Engineer: The target is a helix-turn-helix transcriptional regulator from Bacillales, possibly just one domain of it: MNNIVKYLRLSEKYDLTQEELAAALGVSRHTIISIEKGGSTTAEMVIKIGHFFNKDPREIFFIHDVEQSLQKEQLSAI

The starting binder is a nanobody, numbered sequentially along its chain: QVQLQESGGGLVQAGGSLRLSCAASGSIYSSDVVGWYRQAPGKQREFVAISTIDVKTYAGSVKGRFTISRDNAKNTVYLQMNSLEPEDTAVYYCNVLRLVVQYWGQGTQVTVSA

Analyst: All structures and binding outcomes here are computed predictions, and none has been measured.

Engineer: For the first trial, tell me whether T57S in CDR2 leaves binding better or worse than the starting design, our reference.

Analyst: Neither; predicted binding is about equal, so the reference stays. Both side chains hydrogen-bond to the backbone of target Y7 and lie against that helical residue. Serine exchanges contact with target L10 for S11, and the missing methyl group seems dispensable.

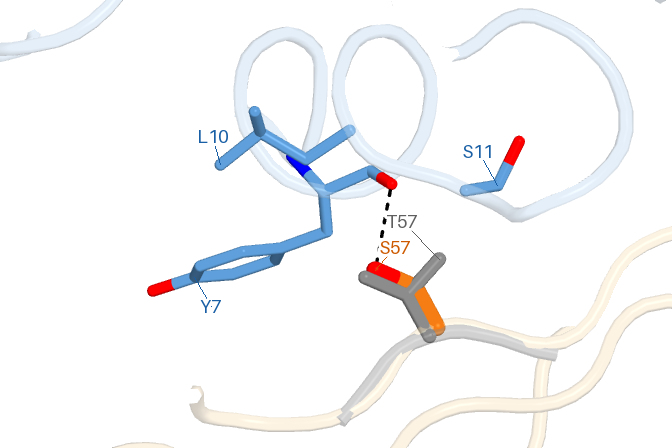
T57S near target Y7, L10 and S11, with the old side chain gray, the new one orange and target residues blue. Throughout, dashed lines are the polar contacts of just the one model drawn; only those that persist from model to model count as bonds in the text.

Engineer: Rate V100L with Q102M, both in CDR3.

Analyst: Highly beneficial, by prediction, and this becomes the reference. Leucine keeps valine's backbone hydrogen bonds to target R58, I63 and H64 and extends its nonpolar contact to F61. Methionine gives up glutamine's hydrogen bond to target D65 but stays against F62, still pairing with the backbone of H64 and V66. Better hydrophobic coverage may explain the gain, though this trial cannot divide the credit.

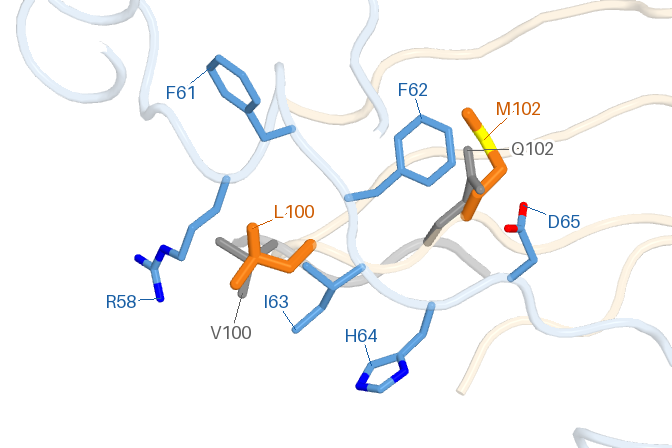
V100L and Q102M with target R58, F61, F62, I63, H64 and D65.

Engineer: How does binding shift, if at all, with M102E?

Analyst: It shifts sharply downward in the prediction, so methionine stays. The variant has no reliable placement on the target. I infer that a negative charge is unwelcome beside aromatic F62 and acidic D65 of the target, where the similarly shaped but neutral glutamine is accommodated.

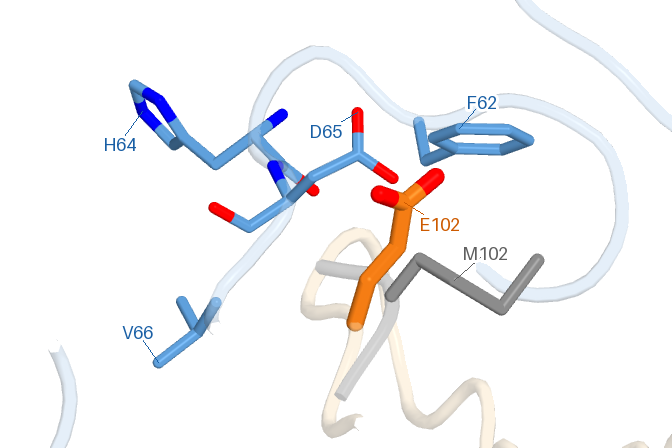
M102E laid onto the earlier design's pose, with target F62, H64, D65 and V66.

Engineer: Is complex formation favored or disfavored by D54L in CDR2?

Analyst: Disfavored, as modelled, and the reference stands. Aspartate forms a salt bridge with target K13, whereas leucine only grazes that lysine and cannot pair with its charge. A new hydrogen bond from the backbone of binder S31 to target K55 apparently fails to compensate.

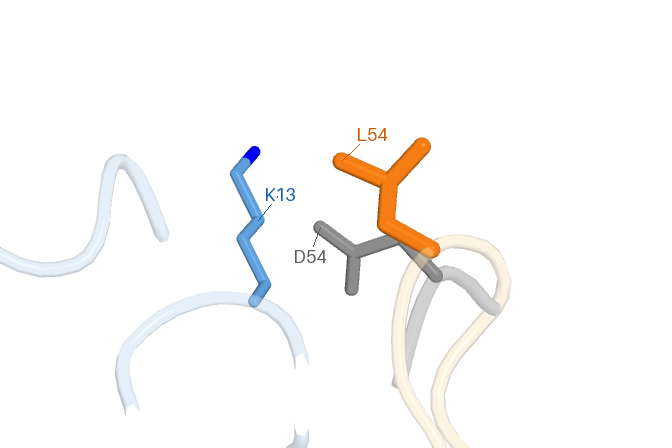
D54L beside target K13.

Engineer: Does I50Q, also in CDR2, leave binding better or worse than the reference?

Analyst: Far worse, by prediction, so isoleucine stays. It rests against target Y7, while glutamine makes only glancing contact with I4, Y7 and L8. This largely nonpolar patch probably suits a branched hydrocarbon better than an amide, which needs hydrogen-bond partners when it leaves water.

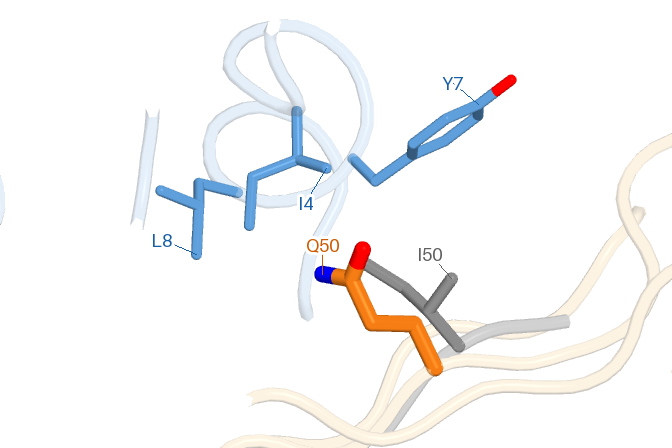
I50Q with target I4, Y7 and L8.

Engineer: How would you rate L100F?

Analyst: Most likely neutral in the prediction, and leucine is retained. Phenylalanine still meets target R58 and F61 and adds P57, but loses side-chain contact with F62 and I63 and the backbone bond to H64. Binder D54 gains a salt bridge to target K55, and binder W104 contacts D65. The site seems to accept a larger hydrophobic group without rewarding it.

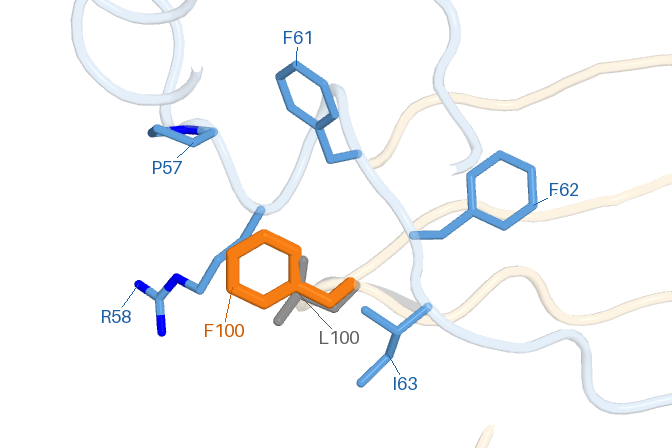
L100F with target P57, R58, F61, F62 and I63.

Engineer: Can you tell me how binding shifts with L97Q and L100E in CDR3?

Analyst: Predicted binding falls steeply, and neither is kept. No dependable bound arrangement emerges. In the reference, L97 sits against target I4, E59, I60 and F62, and L100 against R58, F61, F62 and I63. Polar groups plausibly suit these mostly hydrophobic surfaces poorly, but either replacement could be responsible.

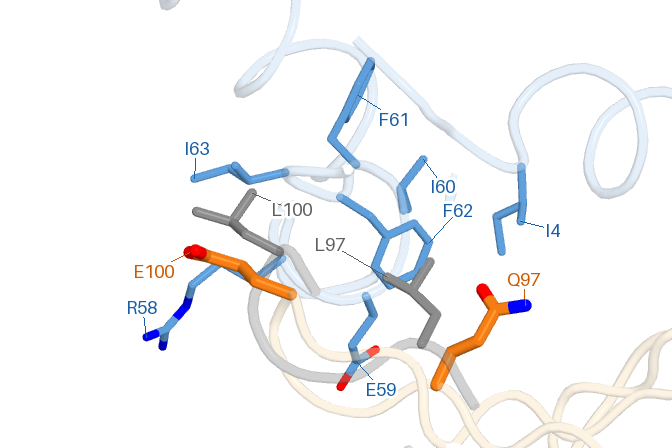
L97Q and L100E with target I4 and R58 through I63.

Engineer: Is complex formation favored by L97T with R98N, its CDR3 neighbor?

Analyst: It is strongly disfavored in the model, so the reference holds. The binder's position on the target becomes uncertain. Binder R98 only skims target R58, so I suspect the shorter, more polar threonine, which may not fill leucine's place by target I60 and F62. An effect of asparagine on the loop's shape remains possible.

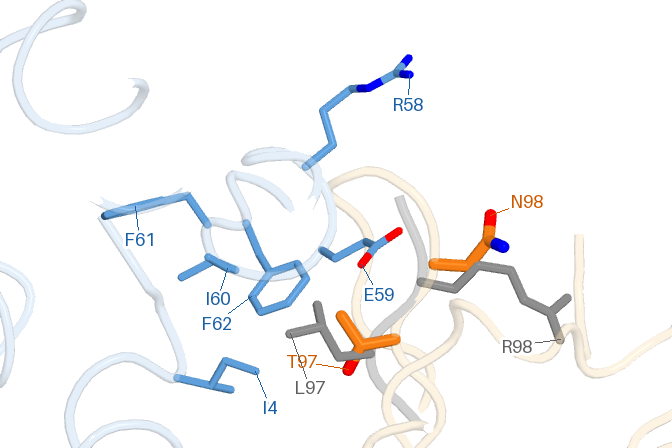
L97T and R98N with target I4 and R58 through F62.

Engineer: Tell me whether D54E binds better or worse than the reference.

Analyst: Neither; computed binding is much the same, and aspartate stays. Glutamate preserves the salt bridge with target K13. Taken with the leucine result, this suggests that charge matters more than length, perhaps because the flexible lysine can adjust.

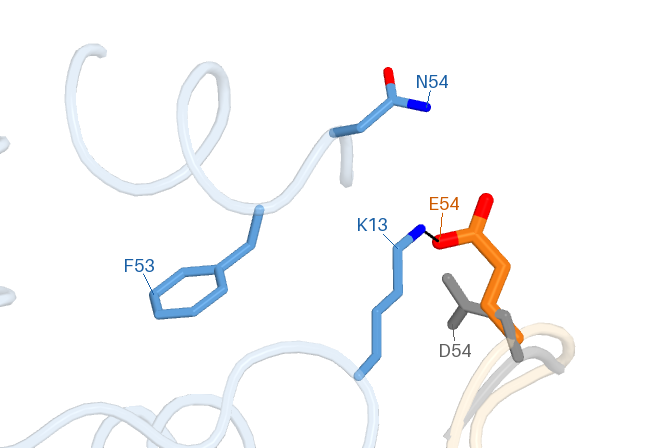
D54E with target K13, F53 and N54.

Engineer: Rate T57S together with L99D in CDR3.

Analyst: Beneficial, according to the prediction, and both enter the reference. Aspartate forms a salt bridge with target R58, replacing leucine's side-chain contact and backbone bond there. Serine again holds the backbone of target Y7 and swaps L10 for S11, while binder Q3 picks up target Q68. Since T57S alone is neutral on the starting design, the new charge pair is the likelier cause.

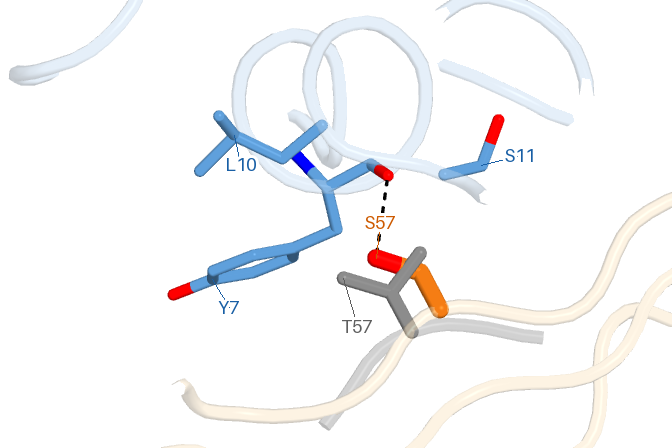
T57S with target Y7, L10 and S11.

Engineer: What shift, if any, comes with D54T and R98F?

Analyst: A large downward one is predicted, so both are dropped. The complex cannot be placed with any certainty. Threonine removes the charge that pairs with target K13 and K55 in this reference, and phenylalanine puts a bulky ring where arginine hardly meets target R58. The lost charge fits the D54L result, but the two effects cannot be separated.

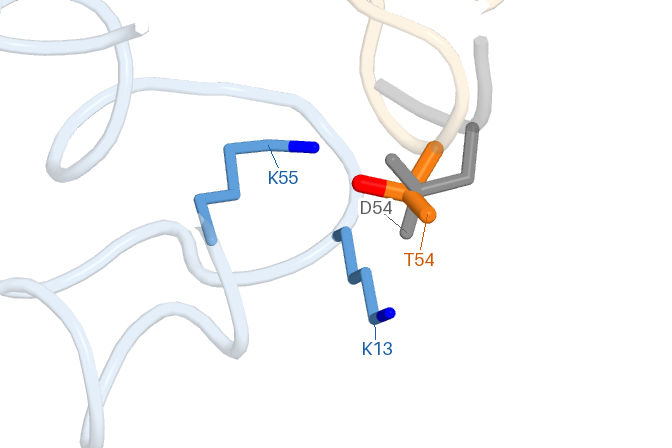
D54T laid onto the earlier design's pose, with target K13 and K55.

Engineer: Does Y58F in CDR2 favor or disfavor complex formation?

Analyst: Neither, as modelled, and the reference is unchanged. Tyrosine only brushes target E12, and phenylalanine has no consistent partner, so the hydroxyl appears to add little. The contact between binder Q3 and target Q68 also disappears without evident cost.

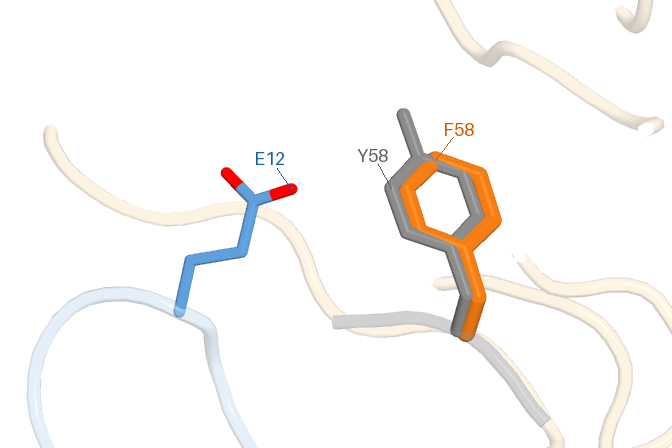
Y58F near target E12.

Engineer: Is binding better or worse with Y58H?

Analyst: About equal in the prediction, so tyrosine stays. Histidine makes no lasting contact with target E12 or any other target residue. Binder D99 gains a backbone bond to target R58, and Q3 again loses Q68. Binder position 58 looks peripheral.

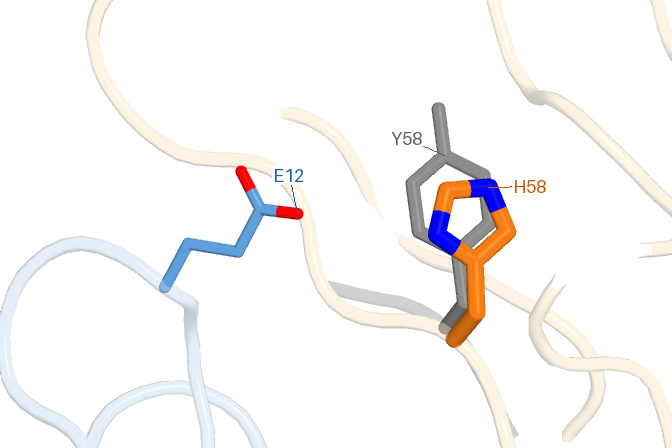
Y58H near target E12.

Engineer: Give me your rating of L97F with L100P.

Analyst: Very harmful, by prediction, and the reference stands. No trustworthy binding geometry results. Proline lacks the backbone NH that leucine can donate, and it may distort the stretch bonded to target R58, I63 and H64. Phenylalanine could also crowd the site by target I4, I60 and F62. Neither is tried alone, so both explanations are tentative.

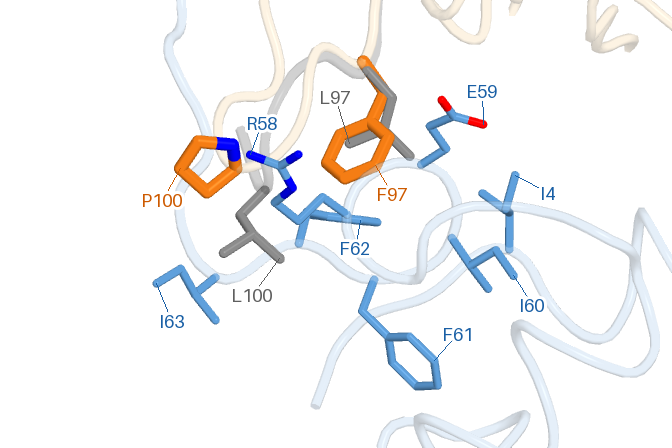
L97F and L100P laid onto the earlier design's pose, with target I4 and R58 through I63.

Engineer: How does binding shift with D99E and Y103M, both in CDR3?

Analyst: Downward, in the model, so neither is carried forward. Glutamate loses the salt bridge and only just reaches target R58. Methionine scarcely meets target V66, which the tyrosine ring covers, and binder Q3 loses target Q68. Any of these might contribute, and keeping a charge evidently does not guarantee keeping its pairing.

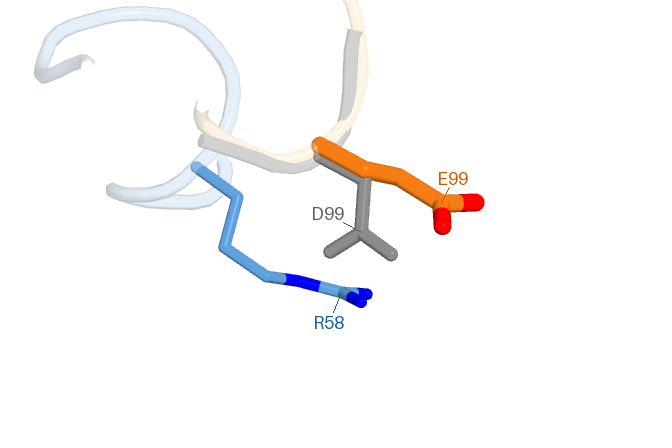
D99E beside target R58.

Engineer: Is complex formation favored or disfavored by L100Q?

Analyst: Strongly disfavored, by prediction, and leucine stays. Glutamine keeps backbone bonds to target R58 and I63 but loses the one to H64, along with side-chain contact with F61, F62 and I63. Phenylalanine loses that same bond without penalty, so the likelier problem is an amide in a hydrophobic site.

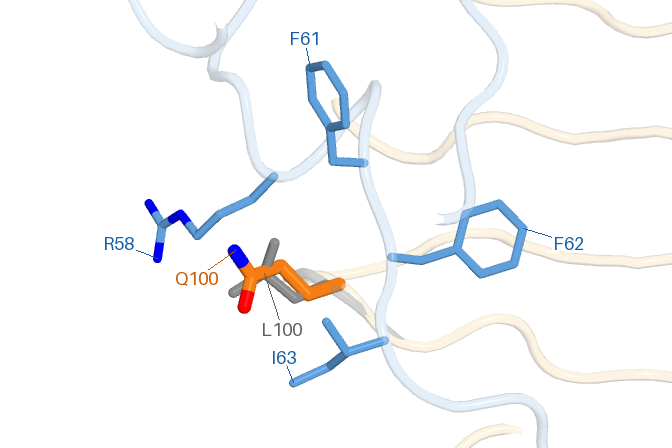
L100Q with target R58, F61, F62 and I63.

Engineer: Tell me whether V55T in CDR2 leaves binding better or worse.

Analyst: Better, as computed, and it becomes the reference. Valine simply leans on target K13. Threonine, nearly the same shape, keeps that contact and hydrogen-bonds to target S11 and the backbone of E12 and K13. Its hydroxyl probably satisfies polar groups in this loop that a methyl cannot. Binder D99 also gains a backbone bond to target R58, while Q3 loses Q68.

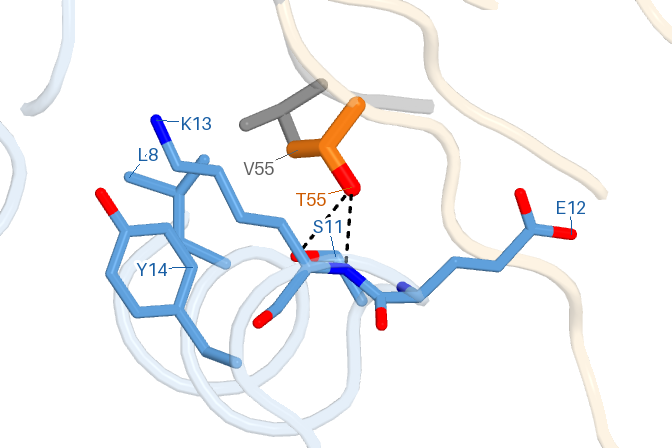
V55T with target L8, S11, E12, K13 and Y14.

Engineer: Rate T55V combined with L100V.

Analyst: Very harmful in the prediction, so the reference holds. V55 forfeits the hydrogen bonds to the target loop. V100 keeps its backbone bonds but no longer reaches target F61. Binder D99 loses its backbone bond to target R58, and M102 gains contact with D65. The drop is larger than the gain from V55T alone, which suggests that leucine's extra reach matters too.

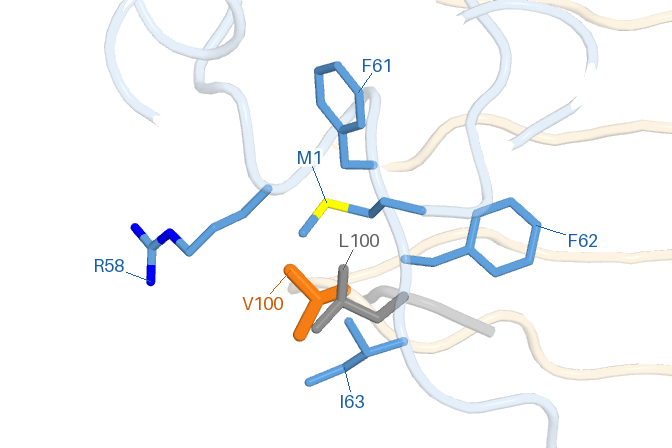
L100V with target M1, R58, F61, F62 and I63.

Engineer: Does binding shift with V33Y in CDR1 and L100K?

Analyst: It is predicted to fall a long way, and both are discarded. The variant finds no convincing fit to the target. Tyrosine may be too large for valine's place against target I4 and E59, while lysine brings a positive charge near target R58 and hydrophobic F61 and I63. Either could account for the result.

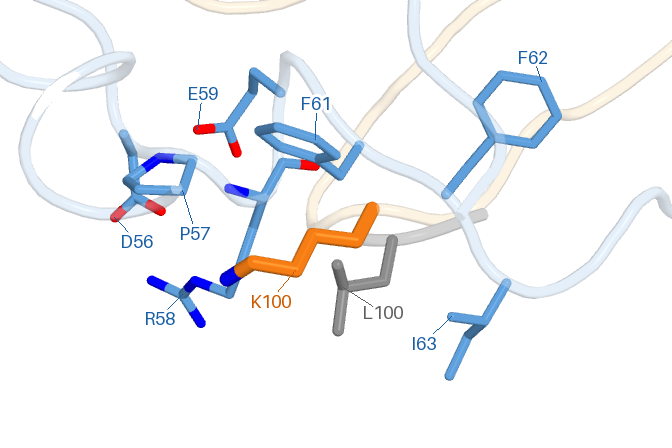
L100K laid onto the earlier design's pose, with target D56, P57, R58, E59, F61, F62 and I63.

Engineer: Which design comes out best overall?

Analyst: The one carrying V55T, T57S, L99D, V100L and Q102M. Its modelled interface is confident, and it is predicted to bind far better than the start. Its sequence is: QVQLQESGGGLVQAGGSLRLSCAASGSIYSSDVVGWYRQAPGKQREFVAISTIDTKSYAGSVKGRFTISRDNAKNTVYLQMNSLEPEDTAVYYCNVLRDLVMYWGQGTQVTVSA

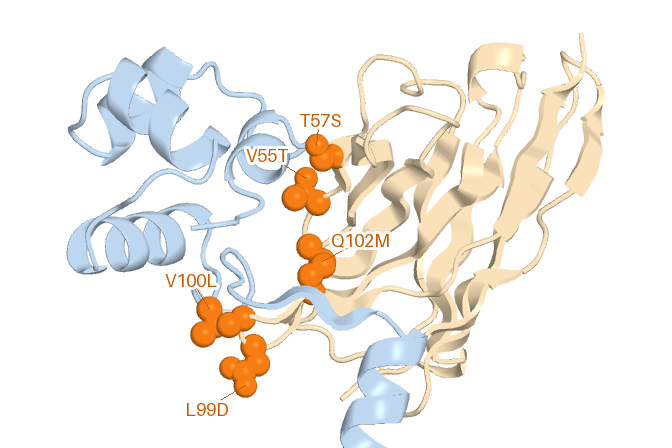
The whole final complex, with the target pale blue, the binder pale orange and side chains that differ from the start as orange spheres.

Engineer: What does this target want from a binder?

Analyst: The predictions favor a CDR3 that, with framework W104, hydrogen-bonds along the target's backbone from R58 to Q68 and covers the neighboring hydrophobic residues. Binder position 100 does best with leucine or phenylalanine against target F61, and 102 with methionine against F62. Leucine at 97 and tyrosine at 103 look worth keeping, though they are only changed in combination. In CDR2, binder I50 supplies nonpolar contact with target Y7.

Around these, the predictions favor well-placed polar partners: aspartate or glutamate at binder 54 for target K13, threonine at 55 for the S11 to K13 loop, and probably aspartate at 99 for target R58. Binder 57 accepts serine or threonine, and 58 tolerates each ring tried.

They argue against glutamine at binder 50 or 100, a negative charge at 102, and losing the acid at 54. On the weaker evidence of paired replacements, they also discourage charge, proline or a shorter side chain at 100.